# Substitutions in a minibinder against an Ancylostoma ceylanicum Kelch repeat protein

The starting design was a 63-residue minibinder with a helix and three strands, modelled against a Kelch repeat protein from Ancylostoma ceylanicum (possibly just one domain of it).

Target: MRIVSFCTLFQPSQKKFFNLPFLVIGGSSGSTVYDAMVRYSVEDDTWKDMPCMTEKRCWCAASVLNGKIYVCGGSDTNIYHGKVHTPACFLDSVECFDPKTSAWTLVKPMKMKRFHVALVAGPNTLYAIGGSDVPSMEVYHEATDEWEFLPLPDNFPLRGAGAVALPMPVDELLNRA

Starting binder: MEELSDEETKELAEKVLKRLGENFKVLDYNSVPYGDDLILFVEYENEETGEEYRSIFLFYPPD

The two are predicted to dock like this:
Amino acid sequence: MRIVSFCTLFQPSQKKFFNLPFLVIGGSSGSTVYDAMVRYSVEDDTWKDMPCMTEKRCWCAASVLNGKIYVCGGSDTNIYHGKVHTPACFLDSVECFDPKTSAWTLVKPMKMKRFHVALVAGPNTLYAIGGSDVPSMEVYHEATDEWEFLPLPDNFPLRGAGAVALPMPVDELLNRA
Amino acid sequence: MEELSDEETKELAEKVLKRLGENFKVLDYNSVPYGDDLILFVEYENEETGEEYRSIFLFYPPD
């Protein structure tokens, strides 16, 4: 049995390198879609079951914001077996795992259902990008528990894009004095 | 954050790809500012394999 369409996160540590533990979240195998989160310890070559999400999710996205794990979107059904691939099967729900409580909590859902979405965290925000029927992106503000649409560039196909956060000012990279 | 010019966005895309590797070529780019953040969209190609990629880079000032 092979598990696919899961998302992965390295557990955040400011200075840890080499053999960092990572999380495997959701995914599917055949017609089964998982709500599982599993931690892999590279040092020990061991897997540990973590608390399950509130929803089953394949092709979801995960990111870390302020020490908590956010998971958004995906599908609770496996639609790649030649079945219907429509936005109605996608999830708009978002949930947050707090390591201090070891619990998942649903937060404000996204404005759009998103499948194969990109999720990236700024200092106090999450950006959910693409994966929607109509090209769109939205920003989440943790302090208010609110989502807001942002303008999306035309012509950029957004399903399946990877996203990376870079904590540096643009002016420094552009070498401006 | 102010909107970048087309030339500035291209420059940023090229600099980011240079950090990824030596064989990447920018095919298309765009950026969207939000508060102090910038979201950069890049379509690019690995010149050795011909494979095309699409990536999103979020820039923000560290606190």

The binder's third strand paired with the target through backbone hydrogen bonds running from Gly162 to Met168. Its other strands covered the target's Tyr127, Met137 and Pro153, while its helix leaned on Val170, Leu173 and Leu174. Throughout, residues numbered up to 63 are the binder's, and higher numbers are the target's.

All structures and outcomes here came from computational prediction, not from experiments.

## Design 1: Y60F

Tyr60, at the end of the third strand, rested against Gly122, Pro123 and Pro167 and made backbone hydrogen bonds to Leu166 and Met168. Calculations indicated that Y60F strongly disfavored complex formation relative to the start.

Phe60 shifted toward Ala121, Tyr127 and Ala165, losing Pro167 and those backbone bonds. Removing the hydroxyl may have let the ring settle where it pulled the strand's end away.

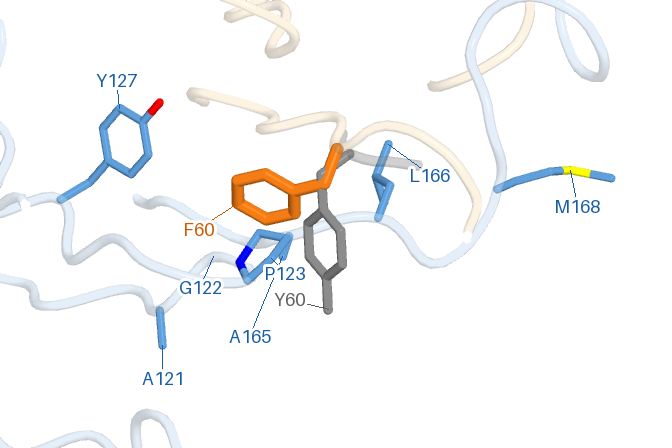
Y60F near the target's Gly122, Pro123 and Tyr127, with the old side chain gray, the new one orange and target residues blue. Here and below, any dashes link polar atoms that lie close in one sampled model; a bond that most other predictions lack is treated as absent in the text.

## Design 2: R54Y + Y60L

Arg54 lay against Phe156 and Pro157, at the opposite end of the paired strand from Tyr60. For R54Y + Y60L, predicted affinity fell far below that of the start.

The model could not place this binder reliably. Altering both ends of the strand may have loosened it, but neither substitution could be blamed individually.

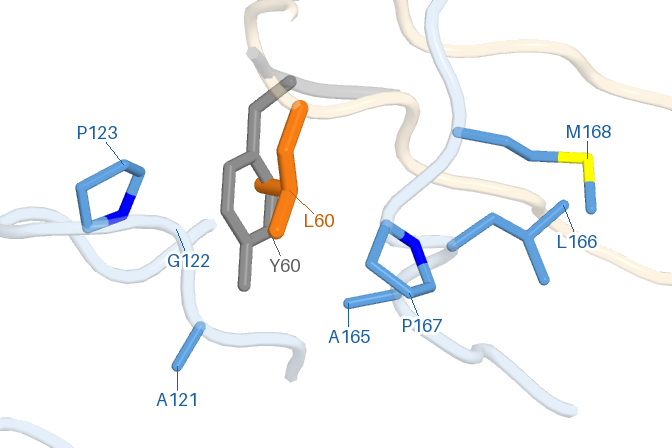
Y60L with the target's Gly122, Pro123 and Pro167.

## Design 3: R54F

This time Arg54, beside Phe156 and Pro157, changed alone. Computed against the start, R54F was essentially flat for binding.

Phe54 kept both neighbors and added Ala161. The arginine's charge therefore seemed dispensable, with a ring serving about as well as its hydrocarbon stem. The start remained the best design so far.

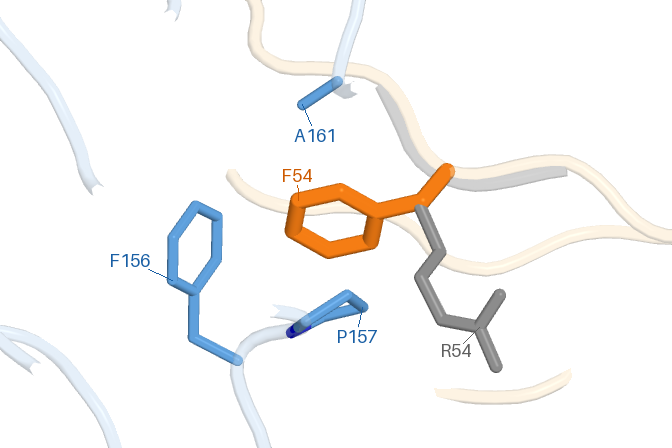
R54F with the target's Phe156, Pro157 and Ala161.

## Design 4: V42A + L58Y

Val42 only grazed Phe156, whereas Leu58 sat among Val120, Tyr127 and Ala165, its backbone bonded to Val164 and Leu166. Per the model, V42A + L58Y probably lowered affinity sharply.

No dependable bound structure emerged. Tyrosine may have been too large for the leucine's site, although trimming Val42 could also have weakened the binder's fold.

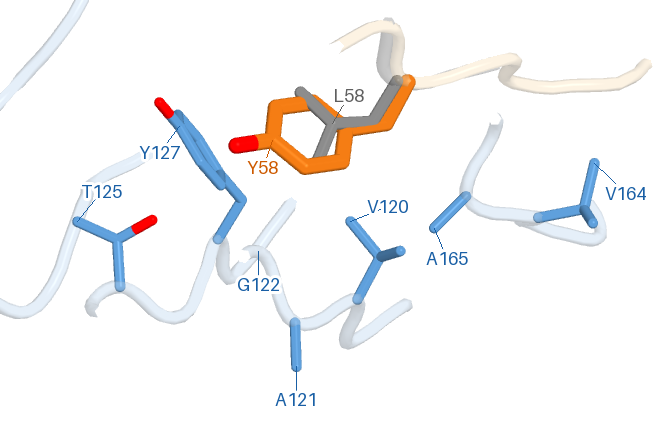
L58Y with the target's Val120, Tyr127 and Ala165.

## Design 5: E43L + L58I

Glu43 had only marginal contact with Phe156, while Leu58 reached Val120, Tyr127 and Ala165. With E43L + L58I, the complex was expected to be less stable than the starting one.

Leu43 stayed peripheral. Ile58 kept the backbone bonds but lost Val120, suggesting that shape mattered here as well as hydrophobicity, though the paired change left that uncertain.

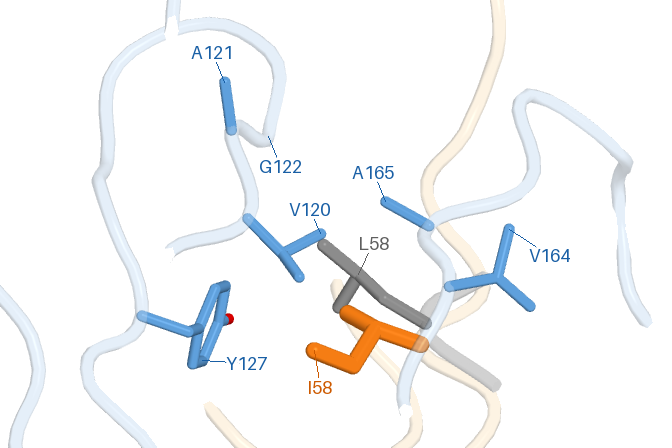
L58I with the target's Val120, Tyr127 and Ala165.

## Design 6: E11P + D37K

Glu11, in the helix, touched Leu174, and Asp37, in the second strand, hydrogen-bonded to Tyr127. When modelled, E11P + D37K appeared to impair binding severely.

The binder's position became uncertain. Proline tends to break helices, and lysine removed a hydrogen-bond acceptor while reversing the charge, so either could have been responsible.

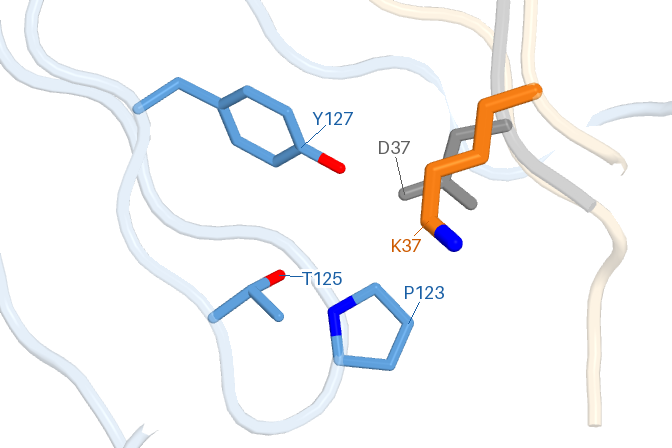
D37K with the target's Pro123, Thr125 and Tyr127.

## Design 7: L12Y + L58W

Leu12 met Val170, Leu173 and Leu174, and Leu58 occupied the site by Val120 and Tyr127. Calculations indicated that L12Y + L58W heavily disfavored complex formation.

No trustworthy arrangement was found. Both substitutions put bulky rings into sites fitted by leucine, making crowding a plausible cause.

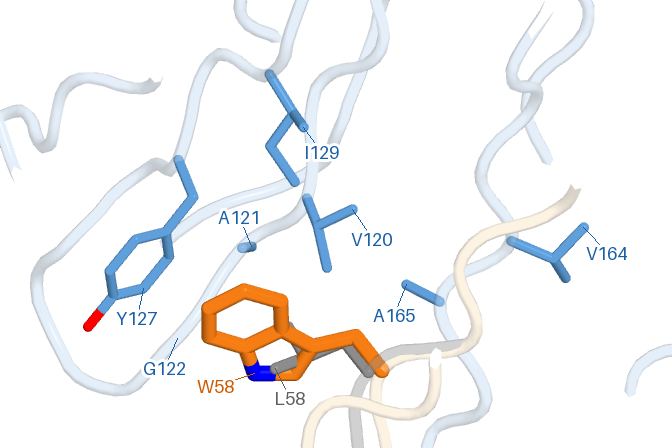
L58W with the target's Val120, Tyr127 and Ile129.

## Design 8: I56P + F59H

Ile56 contacted Ile129, Ala161 and Ala163 and made backbone bonds to Gly162 and Val164. Phe59 lay against Leu166, Met168, Val170 and Leu173. For I56P + F59H, predicted affinity dropped far below that of the start.

Pro56 lost those backbone bonds, consistent with proline lacking an amide hydrogen. The more polar His59 retained only Leu166 and Leu173. Both losses may have contributed.

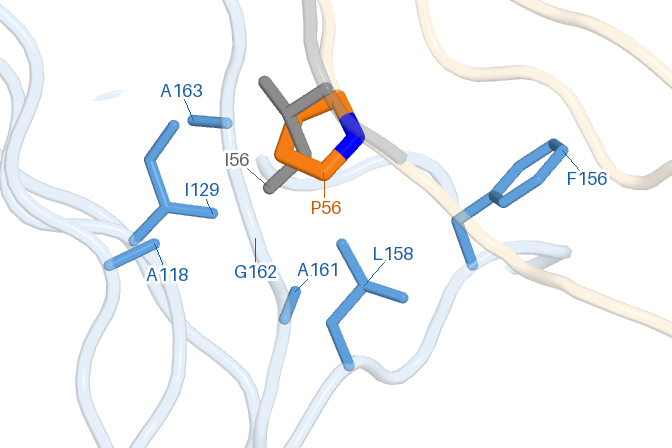
I56P with the target's Ile129, Gly162 and Ala163.

## Design 9: F24L + E52I

Neither Phe24, in the first strand, nor Glu52, in the third, had a persistent target contact. The computed effect of F24L + E52I on binding was about neutral.

The new side chains also stayed clear of the target, which probably explained the indifference. The start was retained.

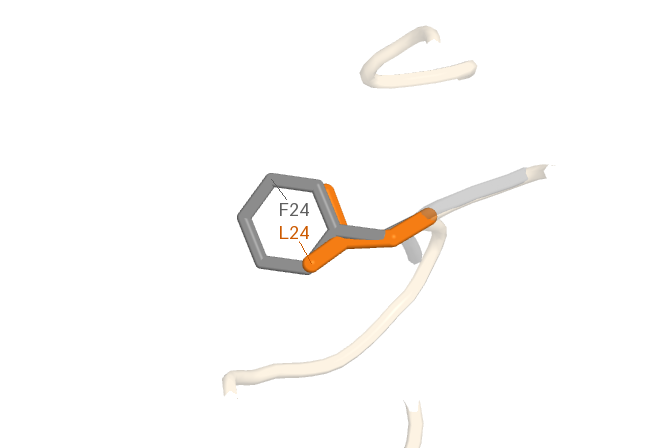
F24L, with no target residue near enough to draw.

## Design 10: F59V

Phe59 faced the hydrophobic patch of Leu166, Met168, Val170 and Leu173. Per the model, F59V probably boosted affinity, and it became the best design so far.

Val59 kept all of these except Met168. Elsewhere, Glu11 gained a salt bridge to Arg176 and Val16 reached Leu166, while Lys15 lost its hold on Leu173. A smaller, strand-favoring side chain may have let the binder's helix settle more comfortably.

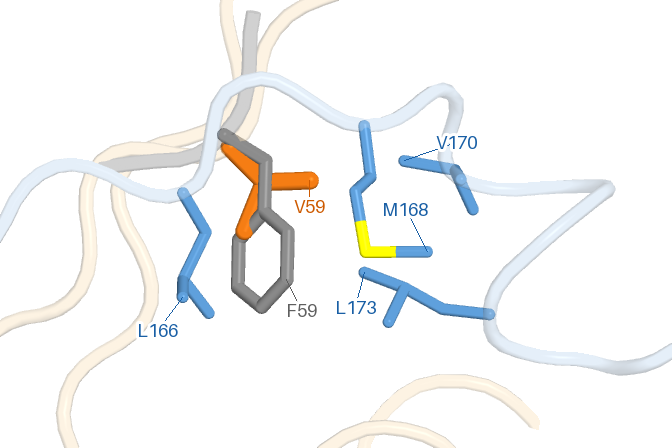
F59V with the target's Leu166, Met168, Val170 and Leu173.

## Design 11: D37Y + E43D

On the F59V background, Asp37 still hydrogen-bonded to Tyr127 and Glu43 just brushed Phe156. With D37Y + E43D, the complex was expected to be much less stable than with the best design so far.

The model gave no reliable placement. Replacing the carboxylate beside Tyr127 with a large ring seemed the likelier cause, though aspartate at 43 also suits strands poorly.

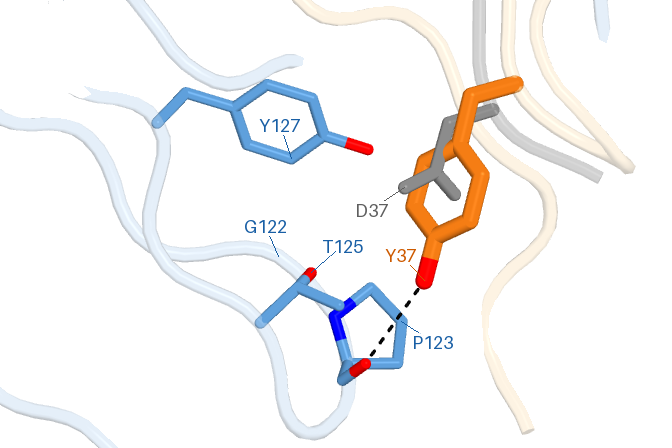
D37Y with the target's Pro123, Thr125 and Tyr127.

## Design 12: E43T + Y60K

Glu43 was at the fringe near Phe156, while Tyr60 covered Gly122, Pro123 and Pro167. When modelled, E43T + Y60K appeared to weaken binding greatly.

Thr43 remained marginal. Lys60 lost Gly122 and Pro123, and its backbone bonded to Val170 instead of Leu166 and Met168. A flexible, charged chain probably could not hold the strand's end as a ring had.

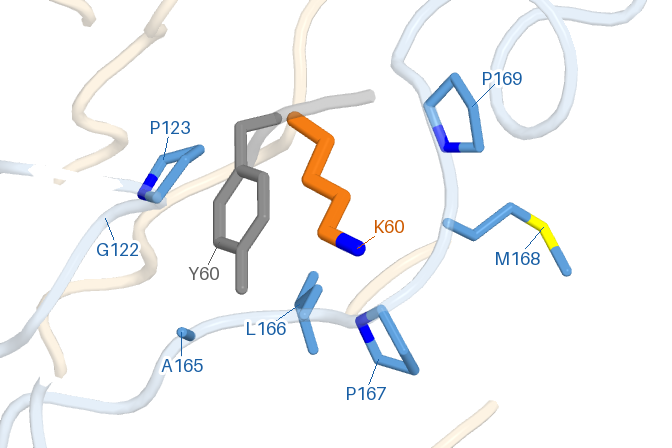
Y60K with the target's Gly122, Pro123 and Pro167.

## Design 13: Y60F

Tyr60, still against Gly122, Pro123 and Pro167, was again replaced by phenylalanine, now alongside Val59. Calculations indicated that Y60F was roughly neutral toward complex formation, and it was not carried forward.

Unlike in design 1, Phe60 preserved those contacts and the backbone bonds, and it also touched Ala165. The hydroxyl was thus apparently not essential, and the cost of removing it depended on the neighbor at 59.

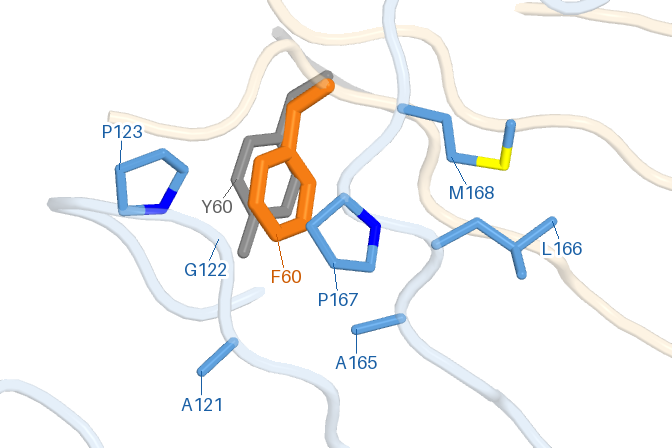
Y60F with the target's Gly122, Pro123, Ala165 and Pro167.

## Design 14: D37E + D63Q

Asp37 bonded to Tyr127, and the terminal Asp63 had no lasting target contact. For D37E + D63Q, predicted affinity rose above that of the best design so far, and both substitutions were kept.

Glu37 hydrogen-bonded to Thr125 as well as Tyr127, probably thanks to its longer reach. Gln63 settled against Pro123. Either or both could have supplied the gain.

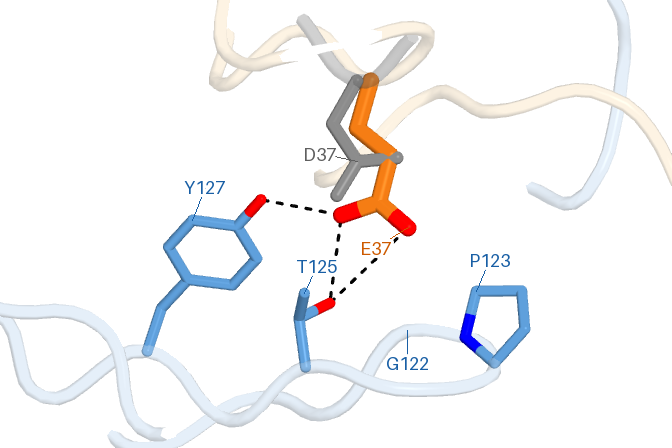
D37E with the target's Thr125 and Tyr127.

## Design 15: F41V + S55V

Phe41, in the second strand, nestled among Ile129, Met137, Leu152, Pro153 and Phe156. Ser55 only skimmed Phe156 and Gly162. Computed against the best design so far, F41V + S55V was negative for binding.

Val41 reached only Phe156 and Pro157, and Val55 made little contact. Valine was probably too small to fill the hollow left by the ring.

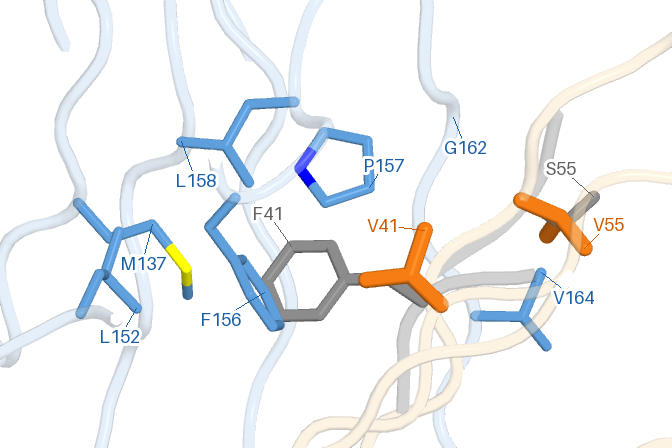
F41V + S55V with the target's Met137, Leu152, Phe156 and Gly162.

## Design 16: I39L + S55M

Ile39 lay against Tyr127 and Met137, while Ser55 hardly engaged Phe156 and Gly162. Per the model, I39L + S55M probably raised affinity, and the pair was kept.

Leu39 had the same partners as isoleucine. Met55 stretched along Gly162, Ala163 and Val164, and Arg54 gained a hydrogen bond to the Arg159 backbone. The methionine's added coverage was a plausible explanation, but it was never tested alone.

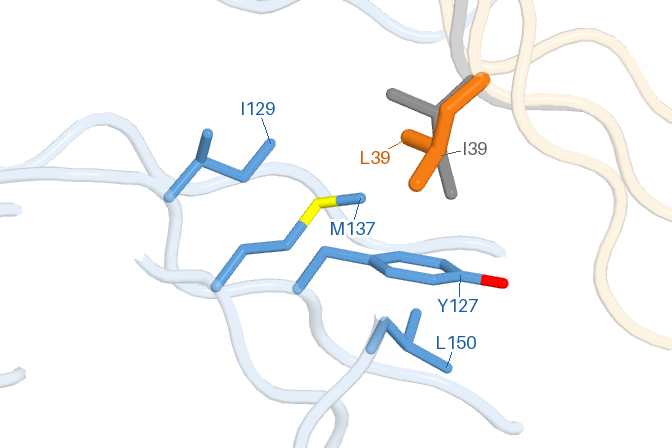
I39L with the target's Tyr127 and Met137.

## The final design

The best design overall was design 16, carrying D37E + I39L + S55M + F59V + D63Q. Its interface was confidently modelled, and it was predicted to bind far better than the start.

Final binder: MEELSDEETKELAEKVLKRLGENFKVLDYNSVPYGDELLLFVEYENEETGEEYRMIFLVYPPQ

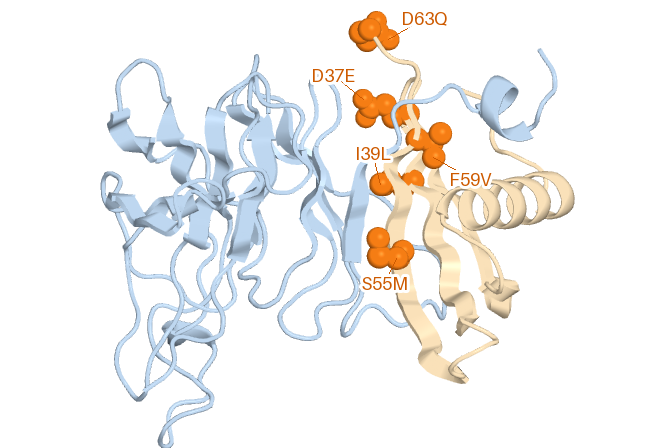
The final complex, with the target pale blue, the binder pale orange and side chains that differ from the start as orange spheres.

## What this target wants

The predictions favored an unbroken third strand, with binder positions 56, 58 and 60 bonded to the target's backbone. The preferred side chains were isoleucine at 56, leucine at 58, a compact valine at 59 and an aromatic ring at 60, where tyrosine was the safer choice. Position 54 accepted arginine or phenylalanine.

Around that strand, the best models had phenylalanine at 41, leucine or isoleucine at 39, methionine at 55 and a carboxylate at 37, with glutamate reaching both Thr125 and Tyr127. Tyr34, never varied, hydrogen-bonded to His141 and Glu148, and Leu12 met the target's helix.

The predictions argued against proline in the helix or paired strand, large rings at 12 or 58, lysine or tyrosine at 37, a small residue at 41, and leucine or lysine at 60. These warnings all came from paired substitutions, so each remains an inference.